# Sequence changes in a minibinder against lipoprotein Spr

The starting design is a 94-residue minibinder, modelled with three helices and a long loop lying against lipoprotein Spr from Sphingobacteriaceae.

Target sequence: MSIKRNILFFFSLILLLSSCSVNKKVNSNSGHSSSVLTDASEARGKNYSTSSLDNYADLLQVKKKELNPTLYSFIDEWMGIPHRMGGATKRGVDCSGFVNILYLKVYKENLPRSSRDMDGAIKSKRNSQLKEGDLVFFSFGGRNVDHVGVYLHNNKFVHVSTKKGVIISDLKDSWYAKYFTNAGTPKS

Starting design: SPLAGMTKAQARAFLAQQRAMFEAQLAELGDDDDTQDNSPLTPAEQEAWDAVMDMGDDGNDEEIEELGYMLPYVIRLHRRLQRAQRRAARAQRQ

The predicted pose of the binder on its target:
Amino acid sequence: MSIKRNILFFFSLILLLSSCSVNKKVNSNSGHSSSVLTDASEARGKNYSTSSLDNYADLLQVKKKELNPTLYSFIDEWMGIPHRMGGATKRGVDCSGFVNILYLKVYKENLPRSSRDMDGAIKSKRNSQLKEGDLVFFSFGGRNVDHVGVYLHNNKFVHVSTKKGVIISDLKDSWYAKYFTNAGTPKS
Amino acid sequence: SPLAGMTKAQARAFLAQQRAMFEAQLAELGDDDDTQDNSPLTPAEQEAWDAVMDMGDDGNDEEIEELGYMLPYVIRLHRRLQRAQRRAARAQRQ
């Protein structure tokens, strides 16, 4: 007994009709030819790696000695890389793909590929207990975890914004605080 | 793409409606496979993504960020529903 079948068919058909196009229309009179996602990372000017670590210490309001240099070298390399659903390369990366690669390269740990599975594989912590490297989770689109980032210092975390790419954001911003669901450290 | 030409508010309402409908159909089918599908976008899904990103920035970054998180969630629900529907169709033929 299917309820609301006509509504479901309309919306499913709409998405299927969108999938009929094998190729993008490039030169139609649409006024735009492609989505060009400019890097959300601002040019930081001519910053050397030592200068970059100083910039992160200033941004995070901690002394440079409190920063894991390997972590911030990785973050600096990836800053501004655009979002791409399912992506796992510098041409585009999604939130859990970024965290997965970060953990493998910085912490030598293999995390599950999806944010939901990562959430199921942590030991939960209160926000006051968070340390550099802990995971932070959000549910923006529904009732289930669909976003993940890596906690840094002073409520800052690194993640992949769908509009801005890899950026550092603040857990106290009302937007992120609203959708925050869980945080913790991966189980060993 | 039905998202082309929508305002940000219209797109949010449309995606919320799509989410609710897909969730209801998954529940009716008894689907409990909650695996996140992070496969790359199909061409049709890319068109929907491009439509959201093209909705002009009028200084309200929160609406664009919200849409940018909502759309992938709705895409994953749709993919999950398609799998559940295929499973149900196979079961009926046996």

Binder helix 1 meets a hydrophobic target helix around Phe11. The following loop runs past target Met85 and Ser114 to Arg116, helix 2 reaches target His83 and Thr162, and helix 3 crosses target Phe140, His147 and Trp175.

All structures and effects of sequence changes are inferred from computational predictions, not measured. Each candidate is made from, and compared with, the best design so far, called the baseline.

## The surface around target Met85 and Thr162

L41F with P72R is predicted to improve binding greatly. In the binder loop, Phe41 rests on target Met85 as leucine did. In helix 3, Pro72 only grazes Met85, whereas Arg72 lies against it and hydrogen-bonds to target His83 and the Asp146 backbone. Arginine's reach and hydrogen-bond donors plausibly help, but the binder also shifts and neither change is isolated. Both enter the baseline.

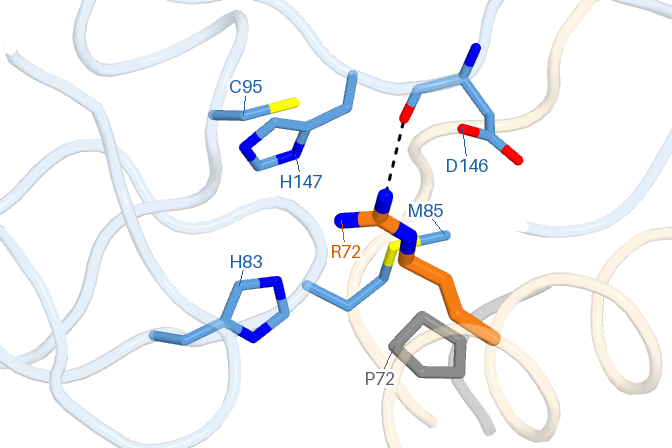
P72R beside target His83, Met85 and Asp146, with the old side chain gray, the new one orange and target residues blue. The close-ups each come from a single predicted structure, whose polar contacts are dashed; the discussion ignores those that don't recur across predictions.

Combining M21A and G68L makes predicted binding much weaker. Binder position 21, in helix 1, has no stable contact either way. In helix 3, Leu68 presses on target Thr162 and Lys163, which binder Met53 releases, suggesting that leucine crowds a space glycine left open.

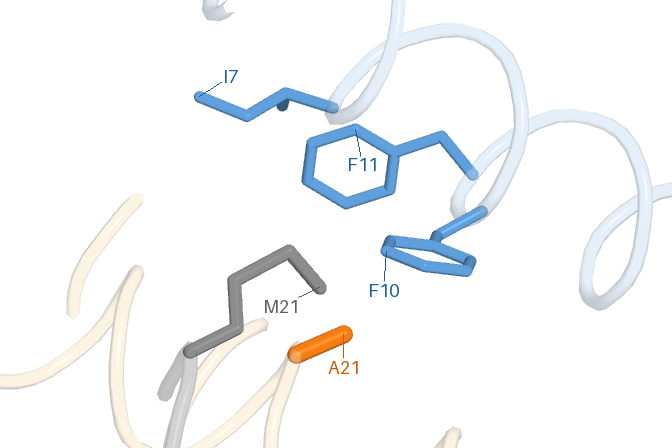
M21A with target Ile7, Phe10 and Phe11.

The candidate carrying S39A and M53H comes out behind in the prediction. Loop residue 39 loses its light contact with target Met85 and Gly86. In helix 2, His53 keeps methionine's contacts and adds a hydrogen bond to target Thr162. The binder moves and its Gln36 loses hydrogen bonds to target Ser115 and Val145, which may outweigh that gain.

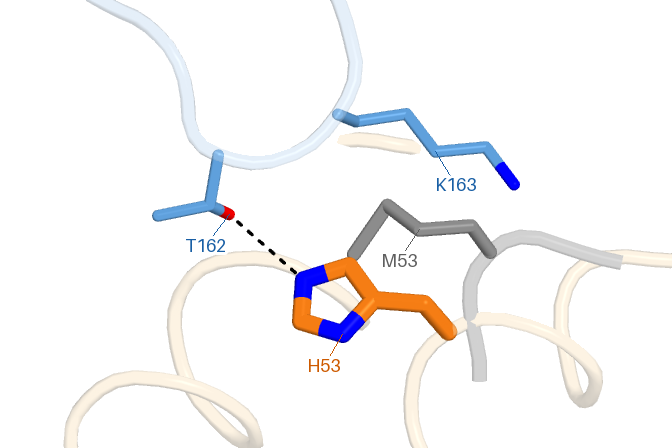
M53H with target Thr162 and Lys163.

## The aromatic patch and the binder loop

Predicted affinity decreases with Q17E and Y69H. Binder position 17, in helix 1, has no consistent partner before or after. In helix 3, His69 retains tyrosine's contacts with target Phe140, His147 and Thr162 but loses Trp175. The smaller, more polar ring probably covers this aromatic patch less well.

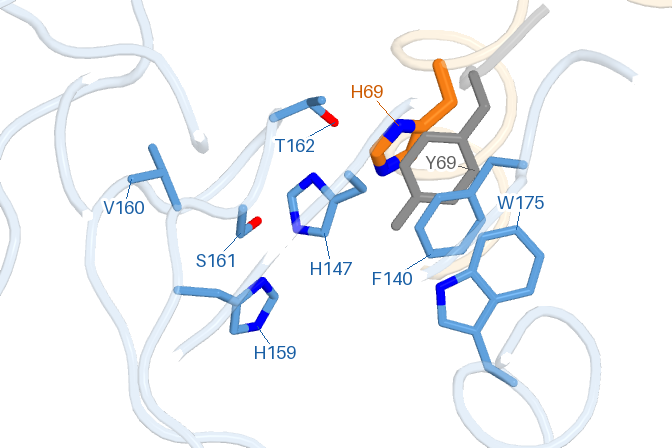
Y69H with target Phe140, His147, Thr162 and Trp175.

Q36H with E65N is predicted to be strongly deleterious. In the baseline, loop residue Gln36 hydrogen-bonds to target Ser115 and Val145, and Glu65 in helix 3 to target Ser161, Thr162 and Tyr176. The candidate cannot be placed reliably, so its contacts are unknown. A rigid ring and a shorter amide may be unable to reproduce those bonds.

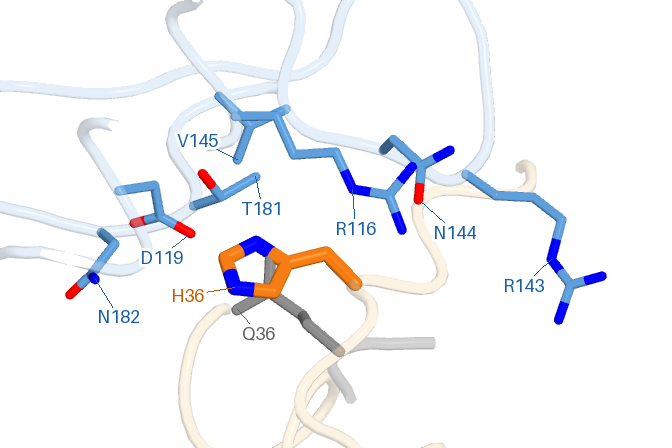
Q36H with target Arg116, Asn144 and Val145.

D34Y and Y69T together fall far behind in the prediction. Tyr34 in the binder loop still touches target Arg116 but lacks the charge for aspartate's salt bridge. Binder Thr69 reaches only target Phe140, leaving His147, Thr162 and Trp175. Both lost charge pairing and lost aromatic surface could contribute.

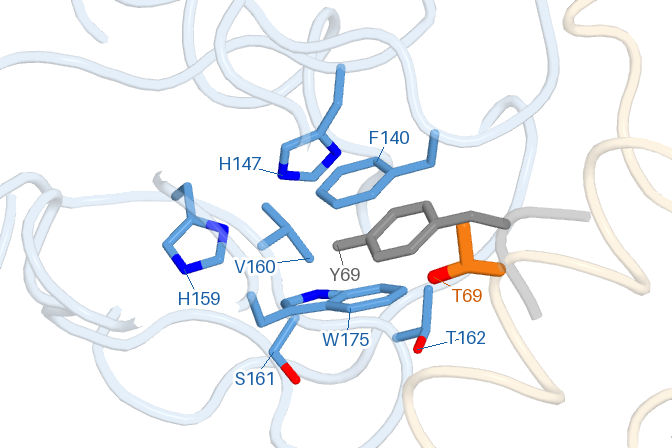
Y69T with target Phe140, His147, Thr162 and Trp175.

W49F with Y69W is predicted to be about neutral, and the baseline stays. Phe49 in helix 2 preserves tryptophan's contacts with target His83 and Thr162. Binder Trp69 keeps tyrosine's partners and adds target Phe138 and Tyr179. A larger ring seems to fit here, although opposing effects of the two changes could cancel.

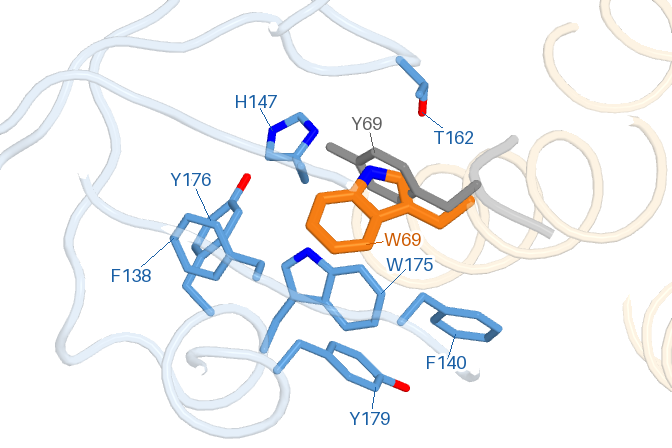
Y69W with target Phe138, Phe140, His147, Trp175 and Tyr179.

Pairing Q36D with Y69H is predicted to impair binding. Binder Asp36 hydrogen-bonds to target Ser114 instead of Ser115 and Val145, consistent with a shorter side chain lacking glutamine's donor group. Binder His69 picks up target Asp146 but again misses Trp175, so either site could be responsible.

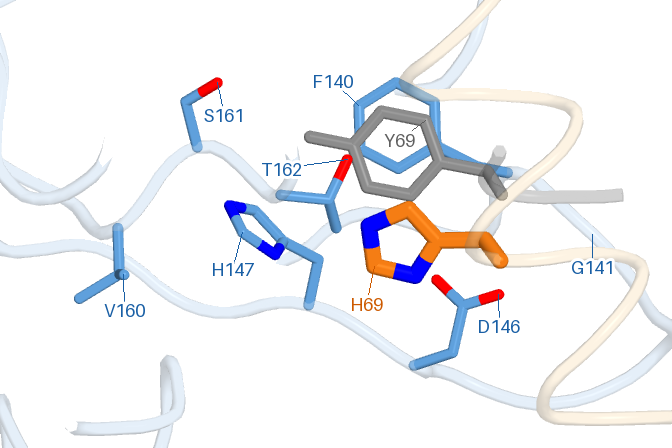
Y69H with target Phe140, Asp146, His147 and Thr162.

With Q17E and W49Y, predicted binding is weaker. Binder Glu17 merely brushes target Phe9, and binder Tyr49 hardly reaches target His83 and Thr162, where tryptophan sat closely. Phenylalanine kept that packing, so ring size alone is an unlikely explanation; the added hydroxyl may suit the site poorly.

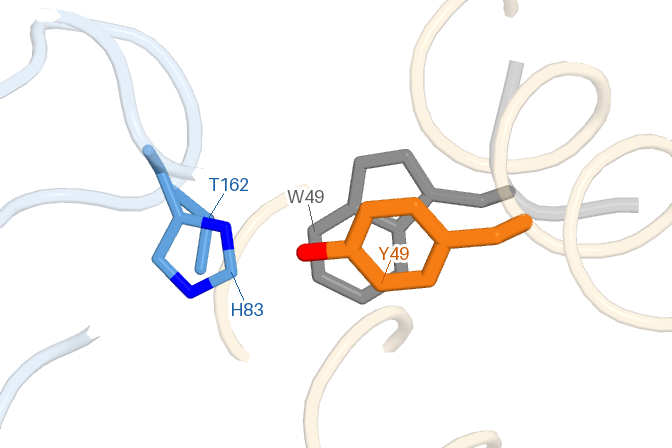
W49Y with target His83 and Thr162.

M21L plus E66Q lowers predicted affinity. Binder position 21 still has no lasting contact. In helix 3, Gln66 stays on target Trp175 and adds hydrogen bonds to Tyr179 and the Phe140 backbone. However, the binder shifts and its Gln36 loses bonds to the target's Ser115 side chain and Val145 backbone, so a local gain may carry a distant cost.

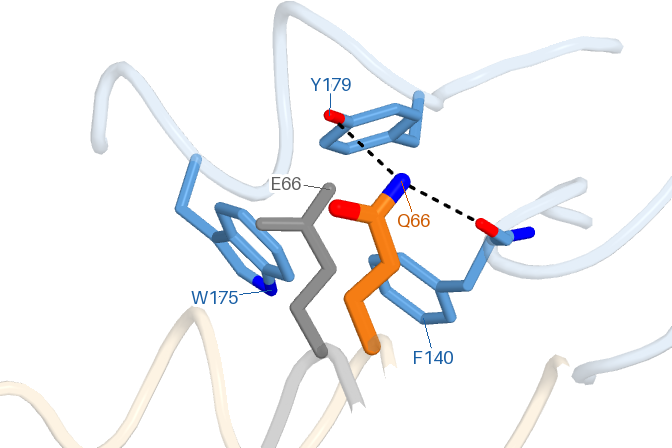
E66Q with target Phe140, Trp175 and Tyr179.

## Contacts near target Met85 and along helix 3

M21L with R72Y is predicted to impair binding severely. No dependable arrangement of the complex emerges. In the baseline, binder Met21 has no stable partner, while Arg72 bonds to target His83 and the Asp146 backbone. Replacing that flexible cation with a neutral ring is the likelier cause.

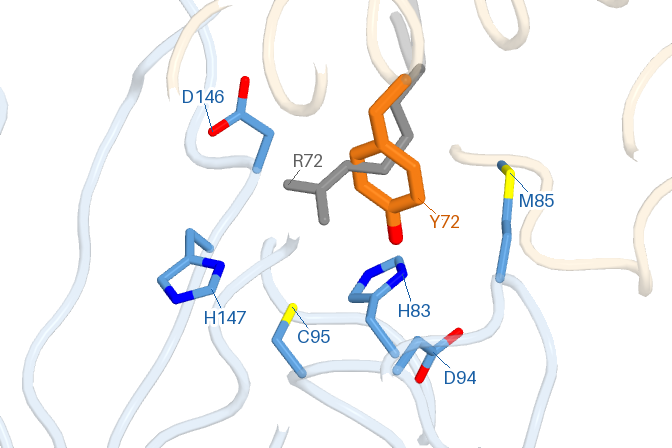
R72Y with target His83, Met85 and Asp146.

Predicted affinity drops sharply for D37L with E45F. In the baseline, loop residue Asp37 skims target Met85, and Glu45 in helix 2 lies against target Leu17. Both acids become hydrophobic, but the candidate's placement is uncertain and these modest contacts do not explain the loss.

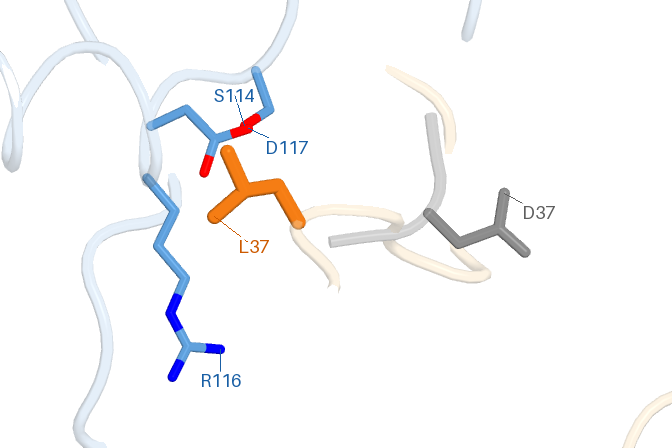
D37L, overlaid on the baseline's pose, with target Ser114, Arg116 and Asp117.

The T42W and Y69S candidate comes out far behind in the prediction. It has no reliable binding geometry. Loop residue Thr42 had no regular target contact, whereas binder Tyr69 covered the aromatic patch. Serine is probably too small to replace it, though the bulky tryptophan may also interfere.

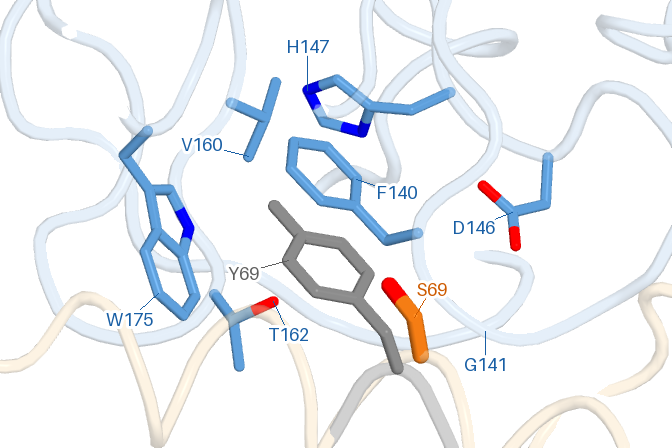
Y69S with target Phe140, His147, Thr162 and Trp175.

Together, N38T and E66P are predicted to be highly deleterious. Loop residue Asn38 lightly touches a target surface including Met85, Gly86, Asp94 and Arg113; threonine grazes only Gly86. Binder Pro66 keeps target Trp175 and adds Tyr179, but proline lacks a backbone hydrogen-bond donor and may distort helix 3.

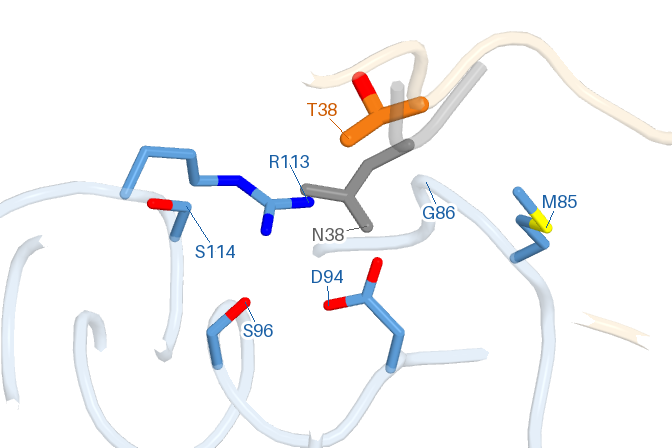
N38T with target Met85, Gly86, Asp94 and Arg113.

## The target loops around Thr162 and Gly141

M53H with G56D comes out ahead in the prediction. Like methionine, binder His53 lies against target Thr162 and Lys163; it gains a hydrogen bond to Thr162 and loses the backbone bond to Lys163. Loop residue 56 has no persistent contact in either form, while binder Tyr73 gains hydrogen bonds to target Asn144. Because M53H fell behind alongside S39A, the accompanying change evidently matters. M53H and G56D both join the baseline.

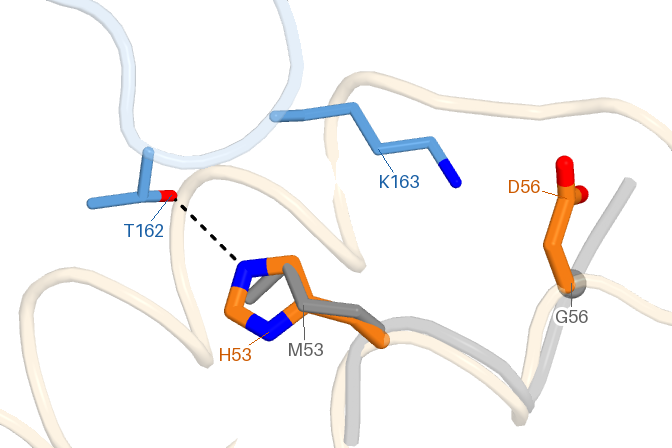
M53H and G56D with target Thr162 and Lys163.

Against this baseline, D34R with Y69H weakens predicted binding. Binder Arg34 makes a backbone hydrogen bond to target Arg116 but replaces the salt-bridging acid with a positive charge. Binder His69 loses tyrosine's packing and hydrogen bond with target Tyr176. New salt bridges from binder Asp61 to target Lys163 and Lys164 apparently do not compensate.

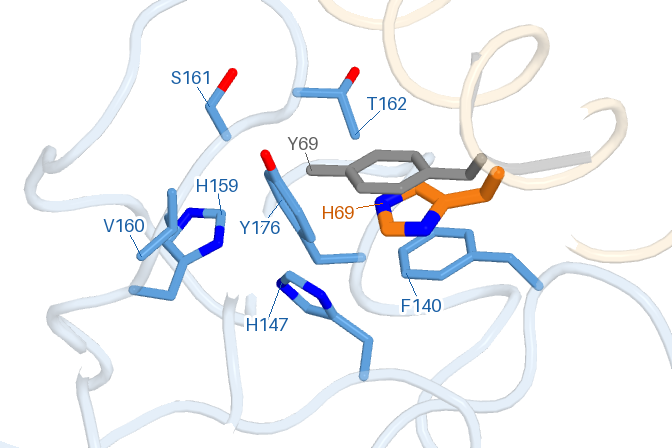
Y69H with target Phe140, His147, Thr162 and Tyr176.

A large decrease in predicted affinity follows Y69Q with R80F. Binder Gln69 touches target Phe140 and Thr162 and hydrogen-bonds to His147, but loses Tyr176. Further along helix 3, Phe80 gives up arginine's marginal contact with target Asn144. The binder shifts, and an amide seems a poor substitute for the ring at 69.

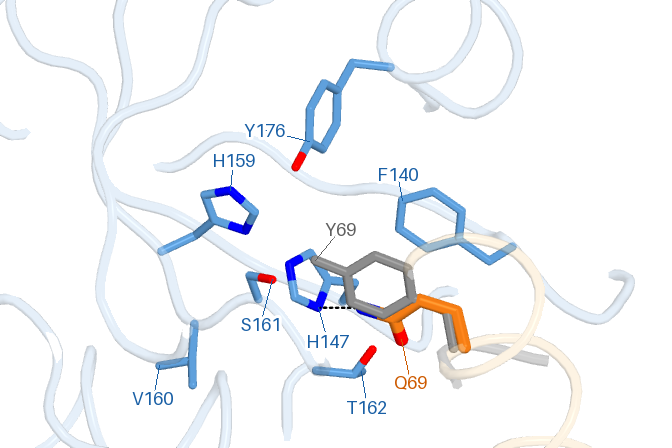
Y69Q with target Phe140, His147, Thr162 and Tyr176.

F22Y with Y73R is predicted to be deleterious. Tyr22 in helix 1 gains only a glancing contact with target Leu13. In helix 3, Arg73 forms a salt bridge with target Asp146 and hydrogen bonds to Ser139 and the Phe140 backbone, but loses tyrosine's packing and side-chain bond with Asn144. The shifted binder also brings its Glu62 near target Asp173, and repulsion may offset the gains.

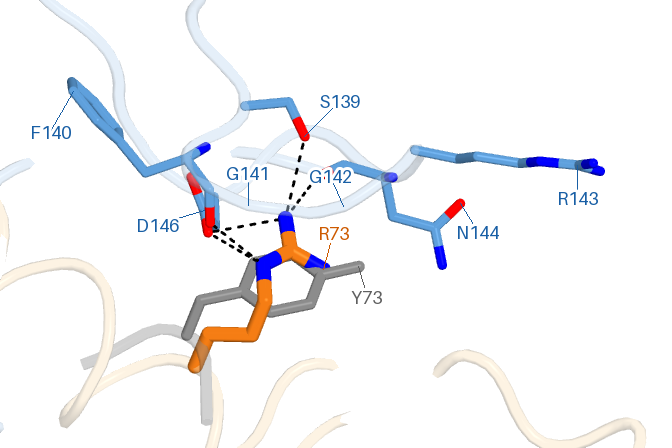
Y73R with target Ser139, Phe140, Asn144 and Asp146.

## The interface as a whole

The best design carries L41F, M53H, G56D and P72R, and its predicted binding is much stronger than that of the starting design.

Final design: SPLAGMTKAQARAFLAQQRAMFEAQLAELGDDDDTQDNSPFTPAEQEAWDAVHDMDDDGNDEEIEELGYMLRYVIRLHRRLQRAQRRAARAQRQ

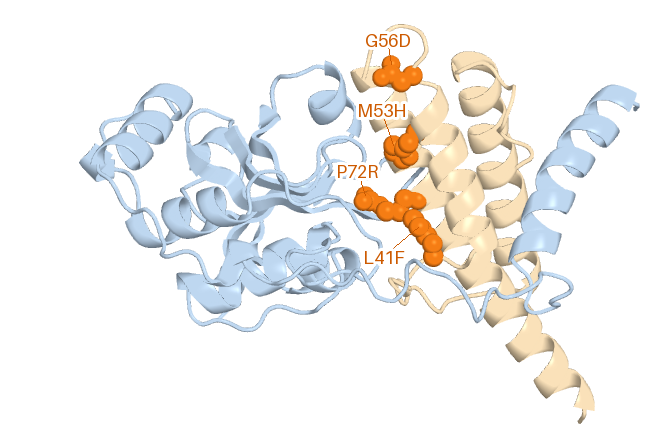
The final complex, with the target pale blue, the binder pale orange and side chains that differ from the start as orange spheres.

Because changes come in pairs, preferences at single positions remain inferences. On binder helix 3, the predictions favor a large aromatic residue at 69, tyrosine or possibly tryptophan, against target Phe140, His147 and Thr162. They favor arginine at 72, bonding to target His83, His147 and the Asp146 backbone, tyrosine at 73 beside target Asn144, and glutamate at 65 reaching target Ser161.

In the binder loop, the favored residues are an acid at 34 opposite target Arg116, glutamine at 36 bridging target Ser115 and Val145, and hydrophobic Phe41 on target Met85. Helix 2 does best with tryptophan or possibly phenylalanine at 49, and with His53 accompanied by Asp56 in the next loop.

The predictions disfavor smaller side chains at binder position 69, bulk at 68, proline at 66 and hydrophobic replacement of both Asp37 and Glu45. They also disfavor new polar contacts that come at the expense of the binder's existing Gln36 hydrogen bonds.